The site addressed here, on a catechol 2,3-dioxygenase from Bacteroidota, poses a problem of mixed chemistry. Acidic side chains, nonpolar patches and exposed backbone lie close together, and a binder must compensate for the water it displaces from any polar group it buries. The candidate is an 84-residue minibinder. All structures and effects below are computed rather than measured, and come from comparing predicted complexes.

Target: MSDSTTTKQIQGIAPLLQVFDMPVALGFYRDVLGFEIVQASGEGDDVDWVLLKLNGIELMLNTAYEKPNRPAEPDEQRTAAHTDTSLYFGHPDIDMLYSYLLSKGMHLKQPQITGYGWKAIYLLDPDGYQLCFHWSVP

Starting binder: MERKFEGYTIRLAEFKKLSEDLIRAKYFVYDPSGKKYKAILLYNKEIDSAVEAKGGALREIFRDSMARFNSILAAMAEEYEKSQ

Co-folded model of the target and the binder:
Amino acid sequence: MSDSTTTKQIQGIAPLLQVFDMPVALGFYRDVLGFEIVQASGEGDDVDWVLLKLNGIELMLNTAYEKPNRPAEPDEQRTAAHTDTSLYFGHPDIDMLYSYLLSKGMHLKQPQITGYGWKAIYLLDPDGYQLCFHWSVP
Amino acid sequence: MERKFEGYTIRLAEFKKLSEDLIRAKYFVYDPSGKKYKAILLYNKEIDSAVEAKGGALREIFRDSMARFNSILAAMAEEYEKSQ
């Protein structure tokens, strides 16, 4: 097999996000966005690591701190550093997603047409990671 | 600066710009008996997205009203910034 065939067998991606507090992060990714926990390092919500899945999309969350050493508040510098990482998701009905997110208590700007011509909405997660949901317009 | 919410008193305790568009604000939230709770808002003005980042007891207390709670926190942060 040629070298180009070898890399074509690379499959999937699962970003690993460093989170301050697993229950807070699950409140966002599982309870608002609908990700399902498919594997975890322990029982309950206050675990060190989870693998999340949604429609074949995989995402991992890992605590930045072991539970006994977790600071009382999220770290400012870590939060700020996370903001230069963005996750882009597709959703075929951005207007419906926007209405849903509002109904779940999210604070966000109404859908906008981006510079690349797609409709998009943007969210900030509790740890400073930025999410975009977008789709081409007809 | 203070706001009332569901019988609680919310007071802005700390305001920081972590970058040009990113605000992190701390609030003390007092129940009617004077018990103090803390909330941390993370707010990106460019994308107009705000989220409570600390969690804990307030998330359970305001479980059915977190949307309104977060909106009040964001409004307080904007008001404070404009006054600077």

Each trial makes substitutions in the baseline, the best binder design up to that point.

## Trial 1: K26S, A74V

Binder Lys26 forms a salt bridge with target Glu73, and binder Ala74 grazes target His107. Substituting both is expected to enhance affinity greatly, and the variant becomes the baseline. Ser26 makes no stable contact, but Val74 packs against His107, and binder Leu22 gains target Thr79 and Thr83. Added nonpolar contact may outweigh the lost salt bridge, although neither substitution is tested alone.

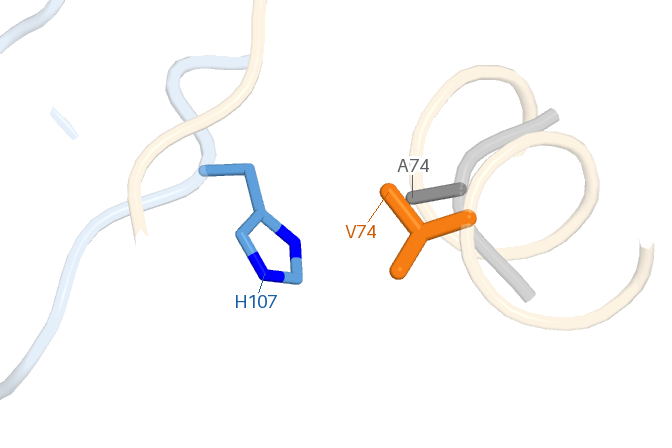
A74V beside target His107, with the old side chain gray, the new one orange and the target blue. Dashes in these pictures mark polar contacts in a single prediction; a bond that most other predictions lack is treated as absent in the text.

## Trial 2: R24N, K38I, I40V, N70T

Binder Arg24 pairs with target Glu73 and Glu76 and hydrogen-bonds to the backbone of target Pro74. Binder Lys38 also pairs with Glu73, binder Ile40 lies against Glu73 and Pro74, and binder Asn70 bonds to the target's Gly105 backbone. The substitutions are expected to reduce affinity sharply. Only Val40 keeps a firm contact, with Glu73, so the loss of several polar interactions is the likely cause.

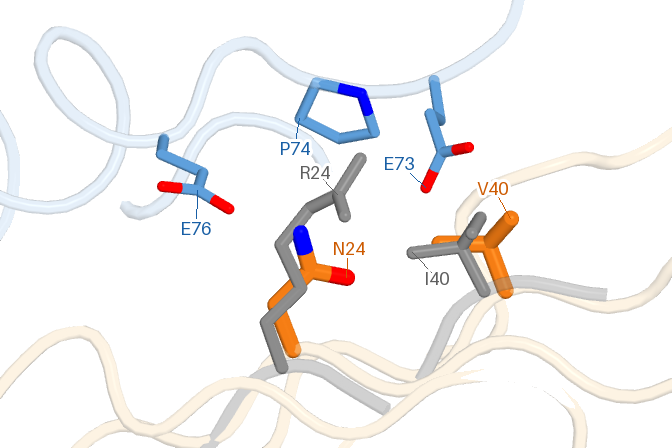
R24N and I40V with target Glu73, Pro74 and Glu76.

## Trial 3: R59Q, N70F

Binder Arg59 has no stable partner, while Asn70 hydrogen-bonds to target Gly105. This pair is expected to reduce affinity greatly. Gln59 remains unengaged and Phe70 rests against target His107, a contact that may not repay the lost backbone hydrogen bond.

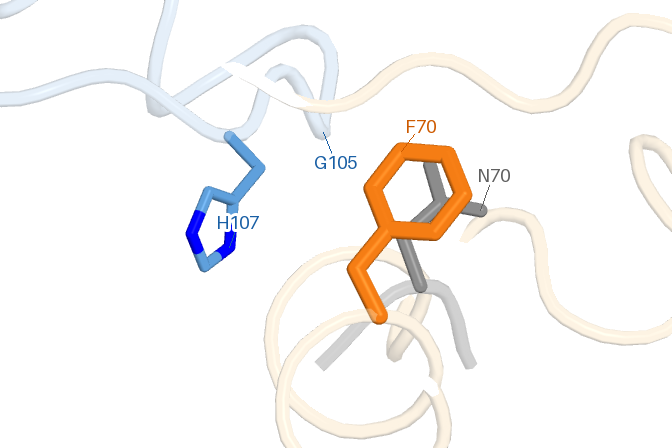
N70F with target Gly105 and His107.

## Trial 4: L42N, A53F

Binder Leu42 contacts target Thr79 and Pro126, and binder Ala53 contacts target Pro74 and Pro126. A large reduction in affinity is expected. The variant cannot be placed reliably, so its contacts are unknown. A polar amide or a bulky ring could each be ill suited to this proline-lined surface.

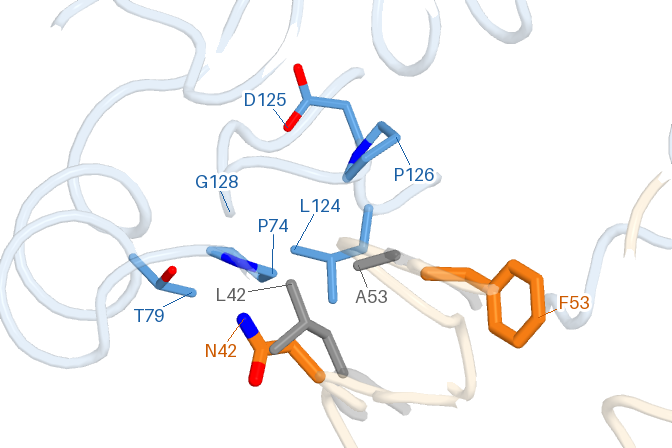
L42N and A53F laid onto the baseline pose, near target Pro74, Thr79 and Pro126.

## Trial 5: Y43H, A53K

Binder Tyr43 only brushes target Leu124, while binder Ala53 sits against target Pro74 and Pro126. Replacing them is expected to reduce affinity greatly, and the binding arrangement becomes uncertain. Burying a lysine charge against prolines could be costly, but this is conjecture.

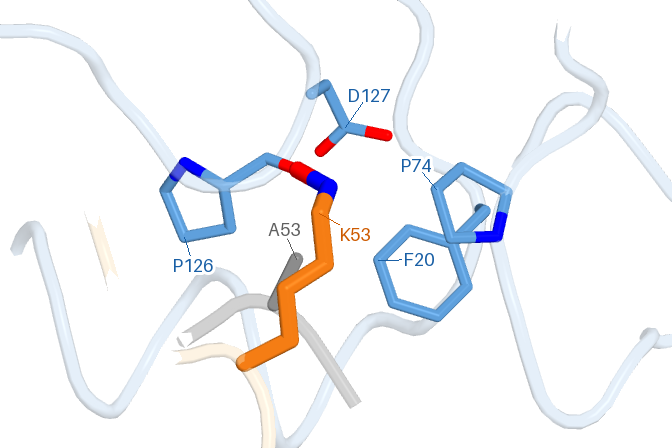
A53K with target Phe20, Pro74, Pro126 and Asp127.

## Trial 6: A67H, N70Y

Binder Ala67 and Asn70 both meet target Gly105, by packing and hydrogen bonding respectively. The two substitutions are expected to reduce affinity substantially. His67 only skims target Leu102, Gly105 and Met106, and Tyr70 lies against target His107 without the backbone bond. The rings may prevent the binder's helix from approaching this loop closely.

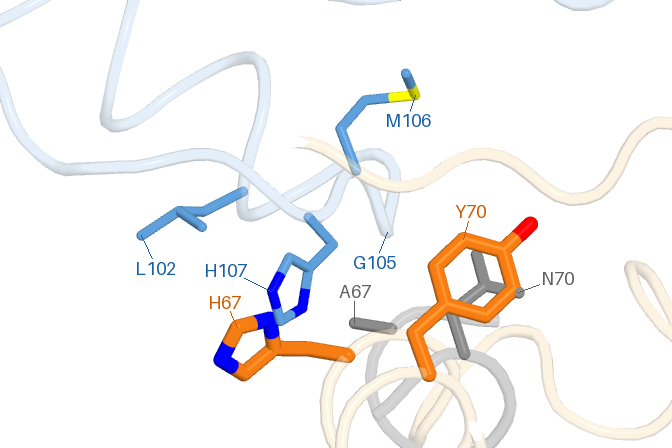
A67H and N70Y with target Leu102, Gly105, Met106 and His107.

## Trial 7: S19T, I40L, S49A, E52M

Binder Ser19 and Glu52 lack stable contacts, and Ile40 touches target Glu73 and Pro74. Binder Ser49 touches target Leu123 and hydrogen-bonds to the target backbone at His107 and Leu124. The set is expected to enhance affinity, and all four substitutions enter the baseline. Thr19 reaches target Ala80, Leu40 and Ala49 preserve the earlier packing, and Met52 stays free. Binder Met66 and Ser71 also engage target Gly105 and His107, respectively. Ser49's hydrogen bonds thus appear dispensable, though the gain cannot be assigned to one substitution.

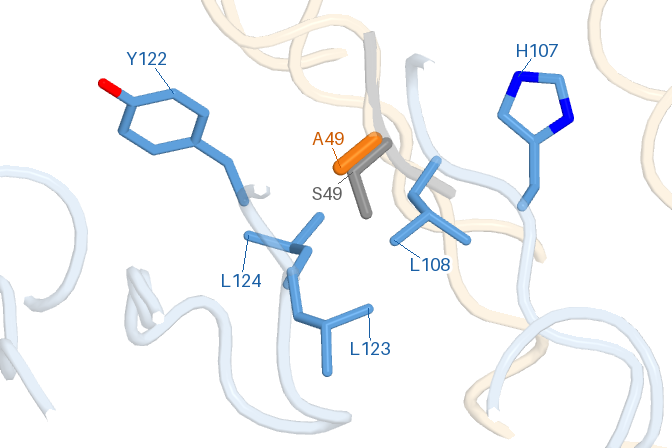
S49A with target His107, Leu123 and Leu124.

## Trial 8: K16R, R24Q, L42I, N70D

Binder Lys16 pairs with target Glu76, and binder Arg24 with target Glu73 and Glu76. Binder Leu42 covers target Thr79 and Pro126, and binder Asn70 bonds to target Gly105. Together the changes are expected to reduce affinity greatly. Arg16 keeps the salt bridge and Ile42 touches target Thr79 and Leu124, but Gln24 and Asp70 make only glancing contact. Plausibly, glutamine lacks the needed charge, and aspartate cannot donate a hydrogen bond to a backbone carbonyl.

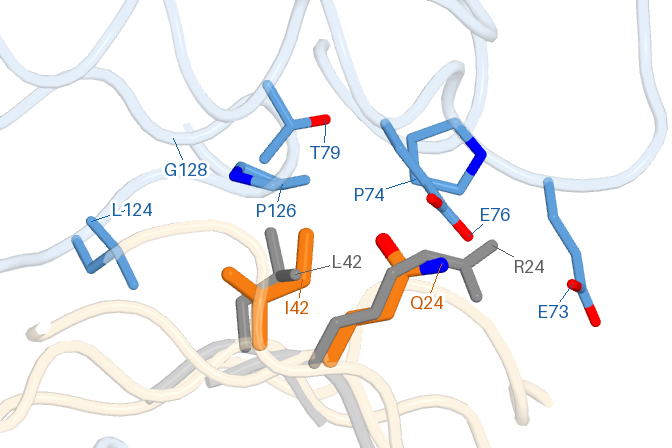
L42I and R24Q with target Glu73, Glu76, Thr79 and Leu124.

## Trial 9: K16F, R24N, I47R, A67E

Binder Lys16 and Arg24 form salt bridges with the target's glutamates. Binder Ile47 lies against target Tyr122 and Gln130, and binder Ala67 against target Gly105. Here the expected reduction in affinity is large. Arg47 retains Tyr122 and Glu67 retains Gly105, but Phe16 and Asn24 scarcely reach target Glu76. Removing two positive charges from the acidic patch probably contributes.

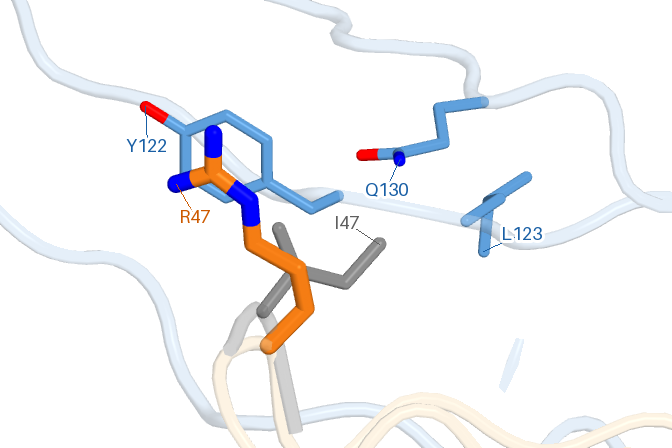
I47R with target Tyr122, Leu123 and Gln130.

## Trial 10: T19W, N44R

Binder Thr19 touches target Ala80, and binder Asn44 touches target Leu124. Enlarging both is expected to reduce affinity severely. No dependable complex emerges, so crowding is only a possible explanation.

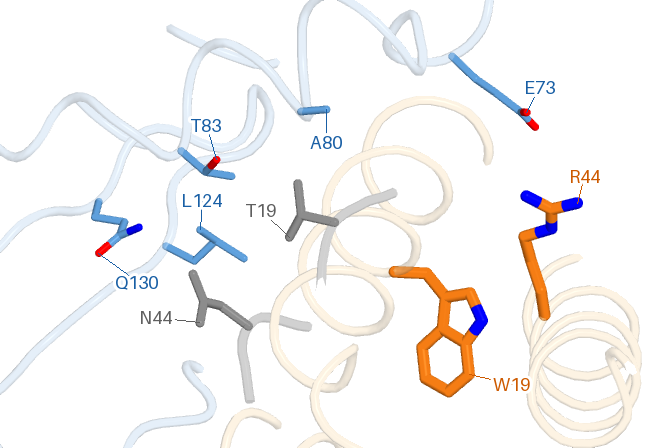
T19W and N44R laid onto the baseline pose, near target Ala80, Thr83, Leu124 and Gln130.

## Trial 11: L18M, L42F

Binder Leu18 rests on target Glu76 and Thr79, and binder Leu42 on target Thr79 and Pro126. The substitutions are expected to reduce affinity greatly. Both new residues keep those contacts, with Met18 adding target Ala80 and Phe42 adding target Pro74. However, binder Arg24 and Ala53 lose their hold on Pro74, suggesting that the ring displaces its neighbours.

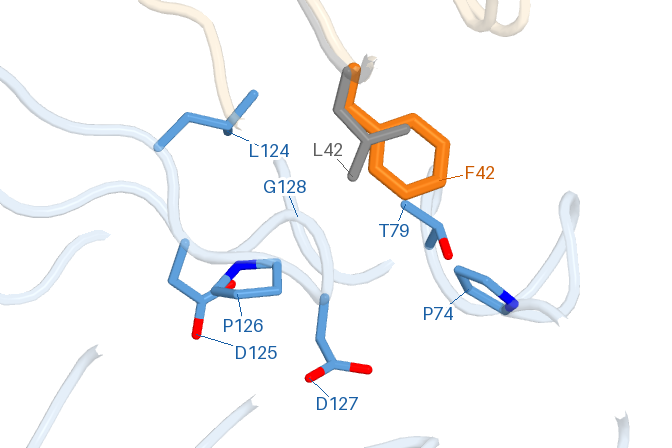
L42F with target Pro74, Thr79 and Pro126.

## Trial 12: L40P, A49L

Binder Leu40 contacts target Glu73 and Pro74, and binder Ala49 contacts target Leu123. Changing these strand residues is expected to reduce affinity sharply, with the binder's placement left in doubt. Proline may disrupt its strand, and leucine may not fit where serine and alanine do.

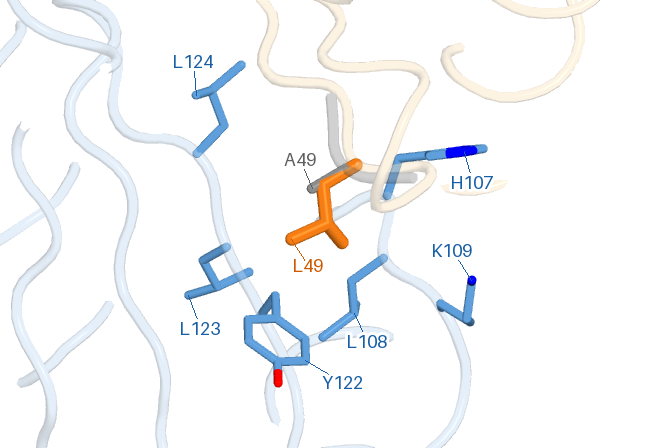
A49L laid onto the baseline pose, near target His107, Leu108 and Leu123.

## Trial 13: L22F, N44Q, K54M, M66T

Binder Leu22 covers target Thr79 and Thr83, while binder Asn44 and Met66 touch target Leu124 and Gly105, respectively. Binder Lys54 grazes target Ala72 and Glu73. The combination is expected to reduce affinity greatly. The modelled complex is too uncertain for contacts to explain why.

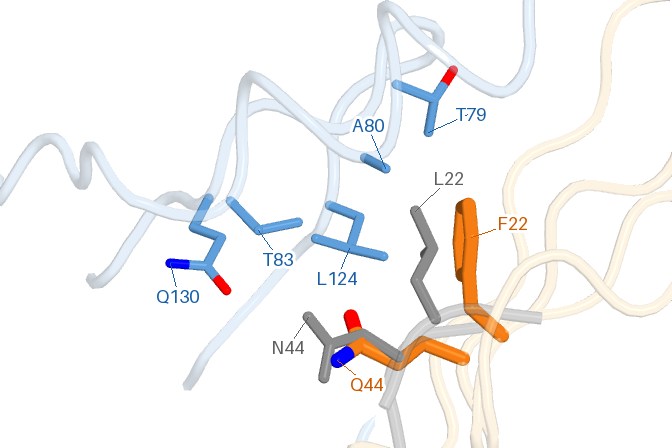
L22F and N44Q with target Thr79, Thr83, Leu124 and Gln130.

## Trial 14: K4E, A53I

Binder Lys4 has no lasting contact, and Ala53 meets target Pro74 and Pro126. This pair is expected to enhance affinity, and both join the baseline. Glu4 stays unengaged, whereas Ile53 packs against target Phe20 and Pro74, and binder Leu42 shifts from target Pro126 to Leu124. Isoleucine may reach the nonpolar patch without phenylalanine's bulk or lysine's charge, although a contribution from K4E cannot be excluded.

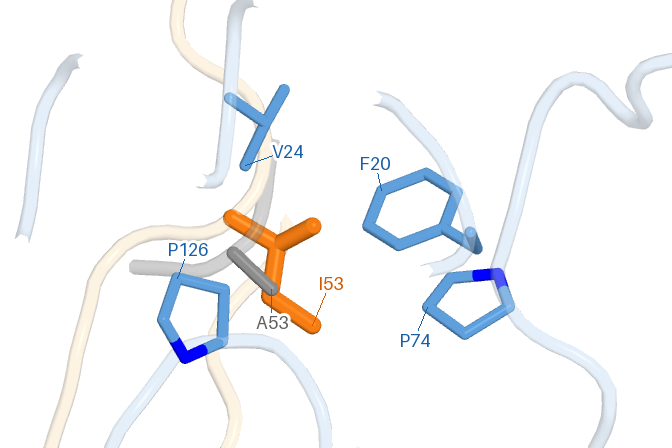
A53I with target Phe20, Val24, Pro74 and Pro126.

## Trial 15: L18M, A50T

Binder Leu18 touches target Glu76 and Thr79, and binder Ala50 lies against target His107, sharing a backbone hydrogen bond. The substitutions are expected to reduce affinity substantially. Met18 and Thr50 preserve these contacts, so the cost may be indirect: binder Arg24 loses its salt bridge to Glu76, Ala67 its packing with target Gly105, and Ser71 its bond to His107.

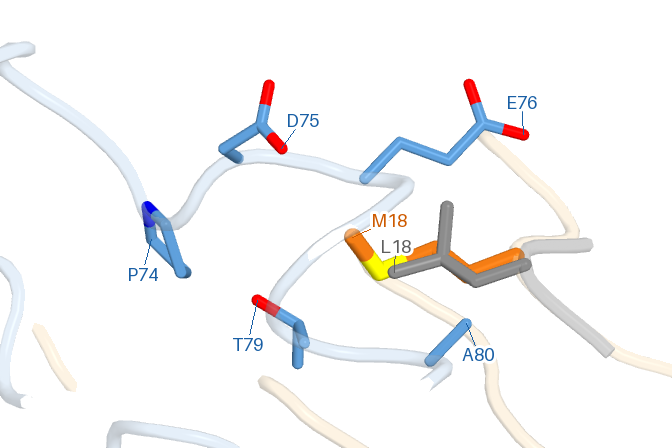
L18M with target Glu76, Thr79 and Ala80.

## Trial 16: I47V, A49F, A50I, S71A

Binder Ile47 contacts target Tyr122 and Gln130, and binder Ala49 contacts target Leu123. The binder's Ala50 backbone and Ser71 both hydrogen-bond to target His107. A large reduction in affinity is expected, and no trustworthy pose results. Bulk at binder positions 49 and 50 might force the paired backbones apart.

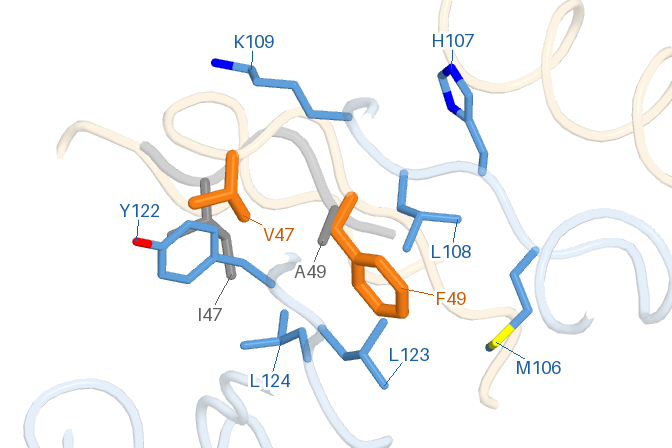
A49F and I47V laid onto the baseline pose, near target His107, Tyr122 and Leu123.

## Trial 17: R24F, L42A

Binder Arg24 engages target Glu73, Glu76 and the Pro74 backbone, while binder Leu42 covers target Thr79 and Leu124. Replacing both is expected to reduce affinity greatly. Phe24 packs against Pro74 and Thr79, and Ala42 hardly reaches Leu124. The ring's contacts apparently cannot offset the loss of both the polar network and the leucine packing.

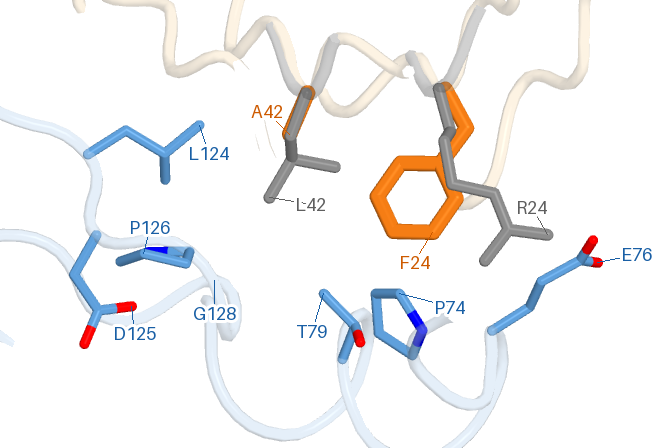
R24F and L42A with target Pro74, Glu76, Thr79 and Leu124.

## The resulting design

The best design is that of trial 14, carrying K4E, S19T, K26S, I40L, S49A, E52M, A53I and A74V. Together these are expected to enhance affinity greatly over the start, and the interface is predicted with confidence.

Final binder: MEREFEGYTIRLAEFKKLTEDLIRASYFVYDPSGKKYKALLLYNKEIDAAVMIKGGALREIFRDSMARFNSILVAMAEEYEKSQ

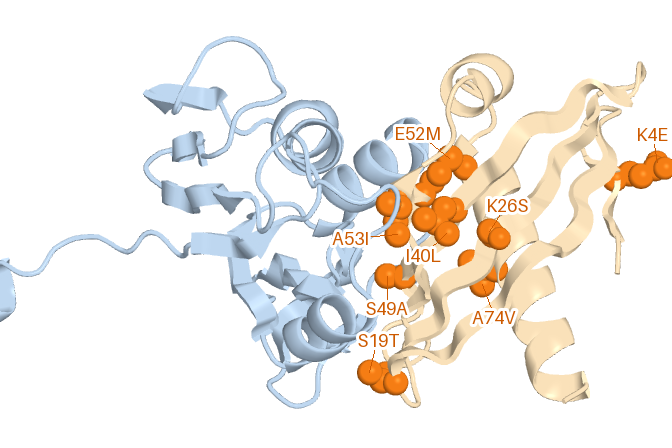
The final complex, with the target pale blue, the binder pale orange and side chains that differ from the start as orange spheres.

Because every trial combines substitutions, preferences at single positions are inferences. Opposite target Glu73 and Glu76, the predictions favor positive charge, especially binder Arg24, supported by Lys16. Along target Gly105 to Lys109, they favor close backbone pairing through binder Asp48 and Ala50, small residues at binder positions 49 and 67, hydrogen bonds from binder Asn70 and Ser71, and modest nonpolar packing from binder Val74.

The remaining surface appears to suit aliphatic side chains: binder Leu18, Leu22 and Leu42 around target Thr79, binder Ile47 against target Tyr122, and binder Ile53 against target Phe20 and Pro74. In the binder, the predictions favor avoiding a neutral residue at 24, replacement of Leu18 or Leu42, added bulk at 49, 50 or 67, an aromatic ring at 70, and a ring or positive charge at 53.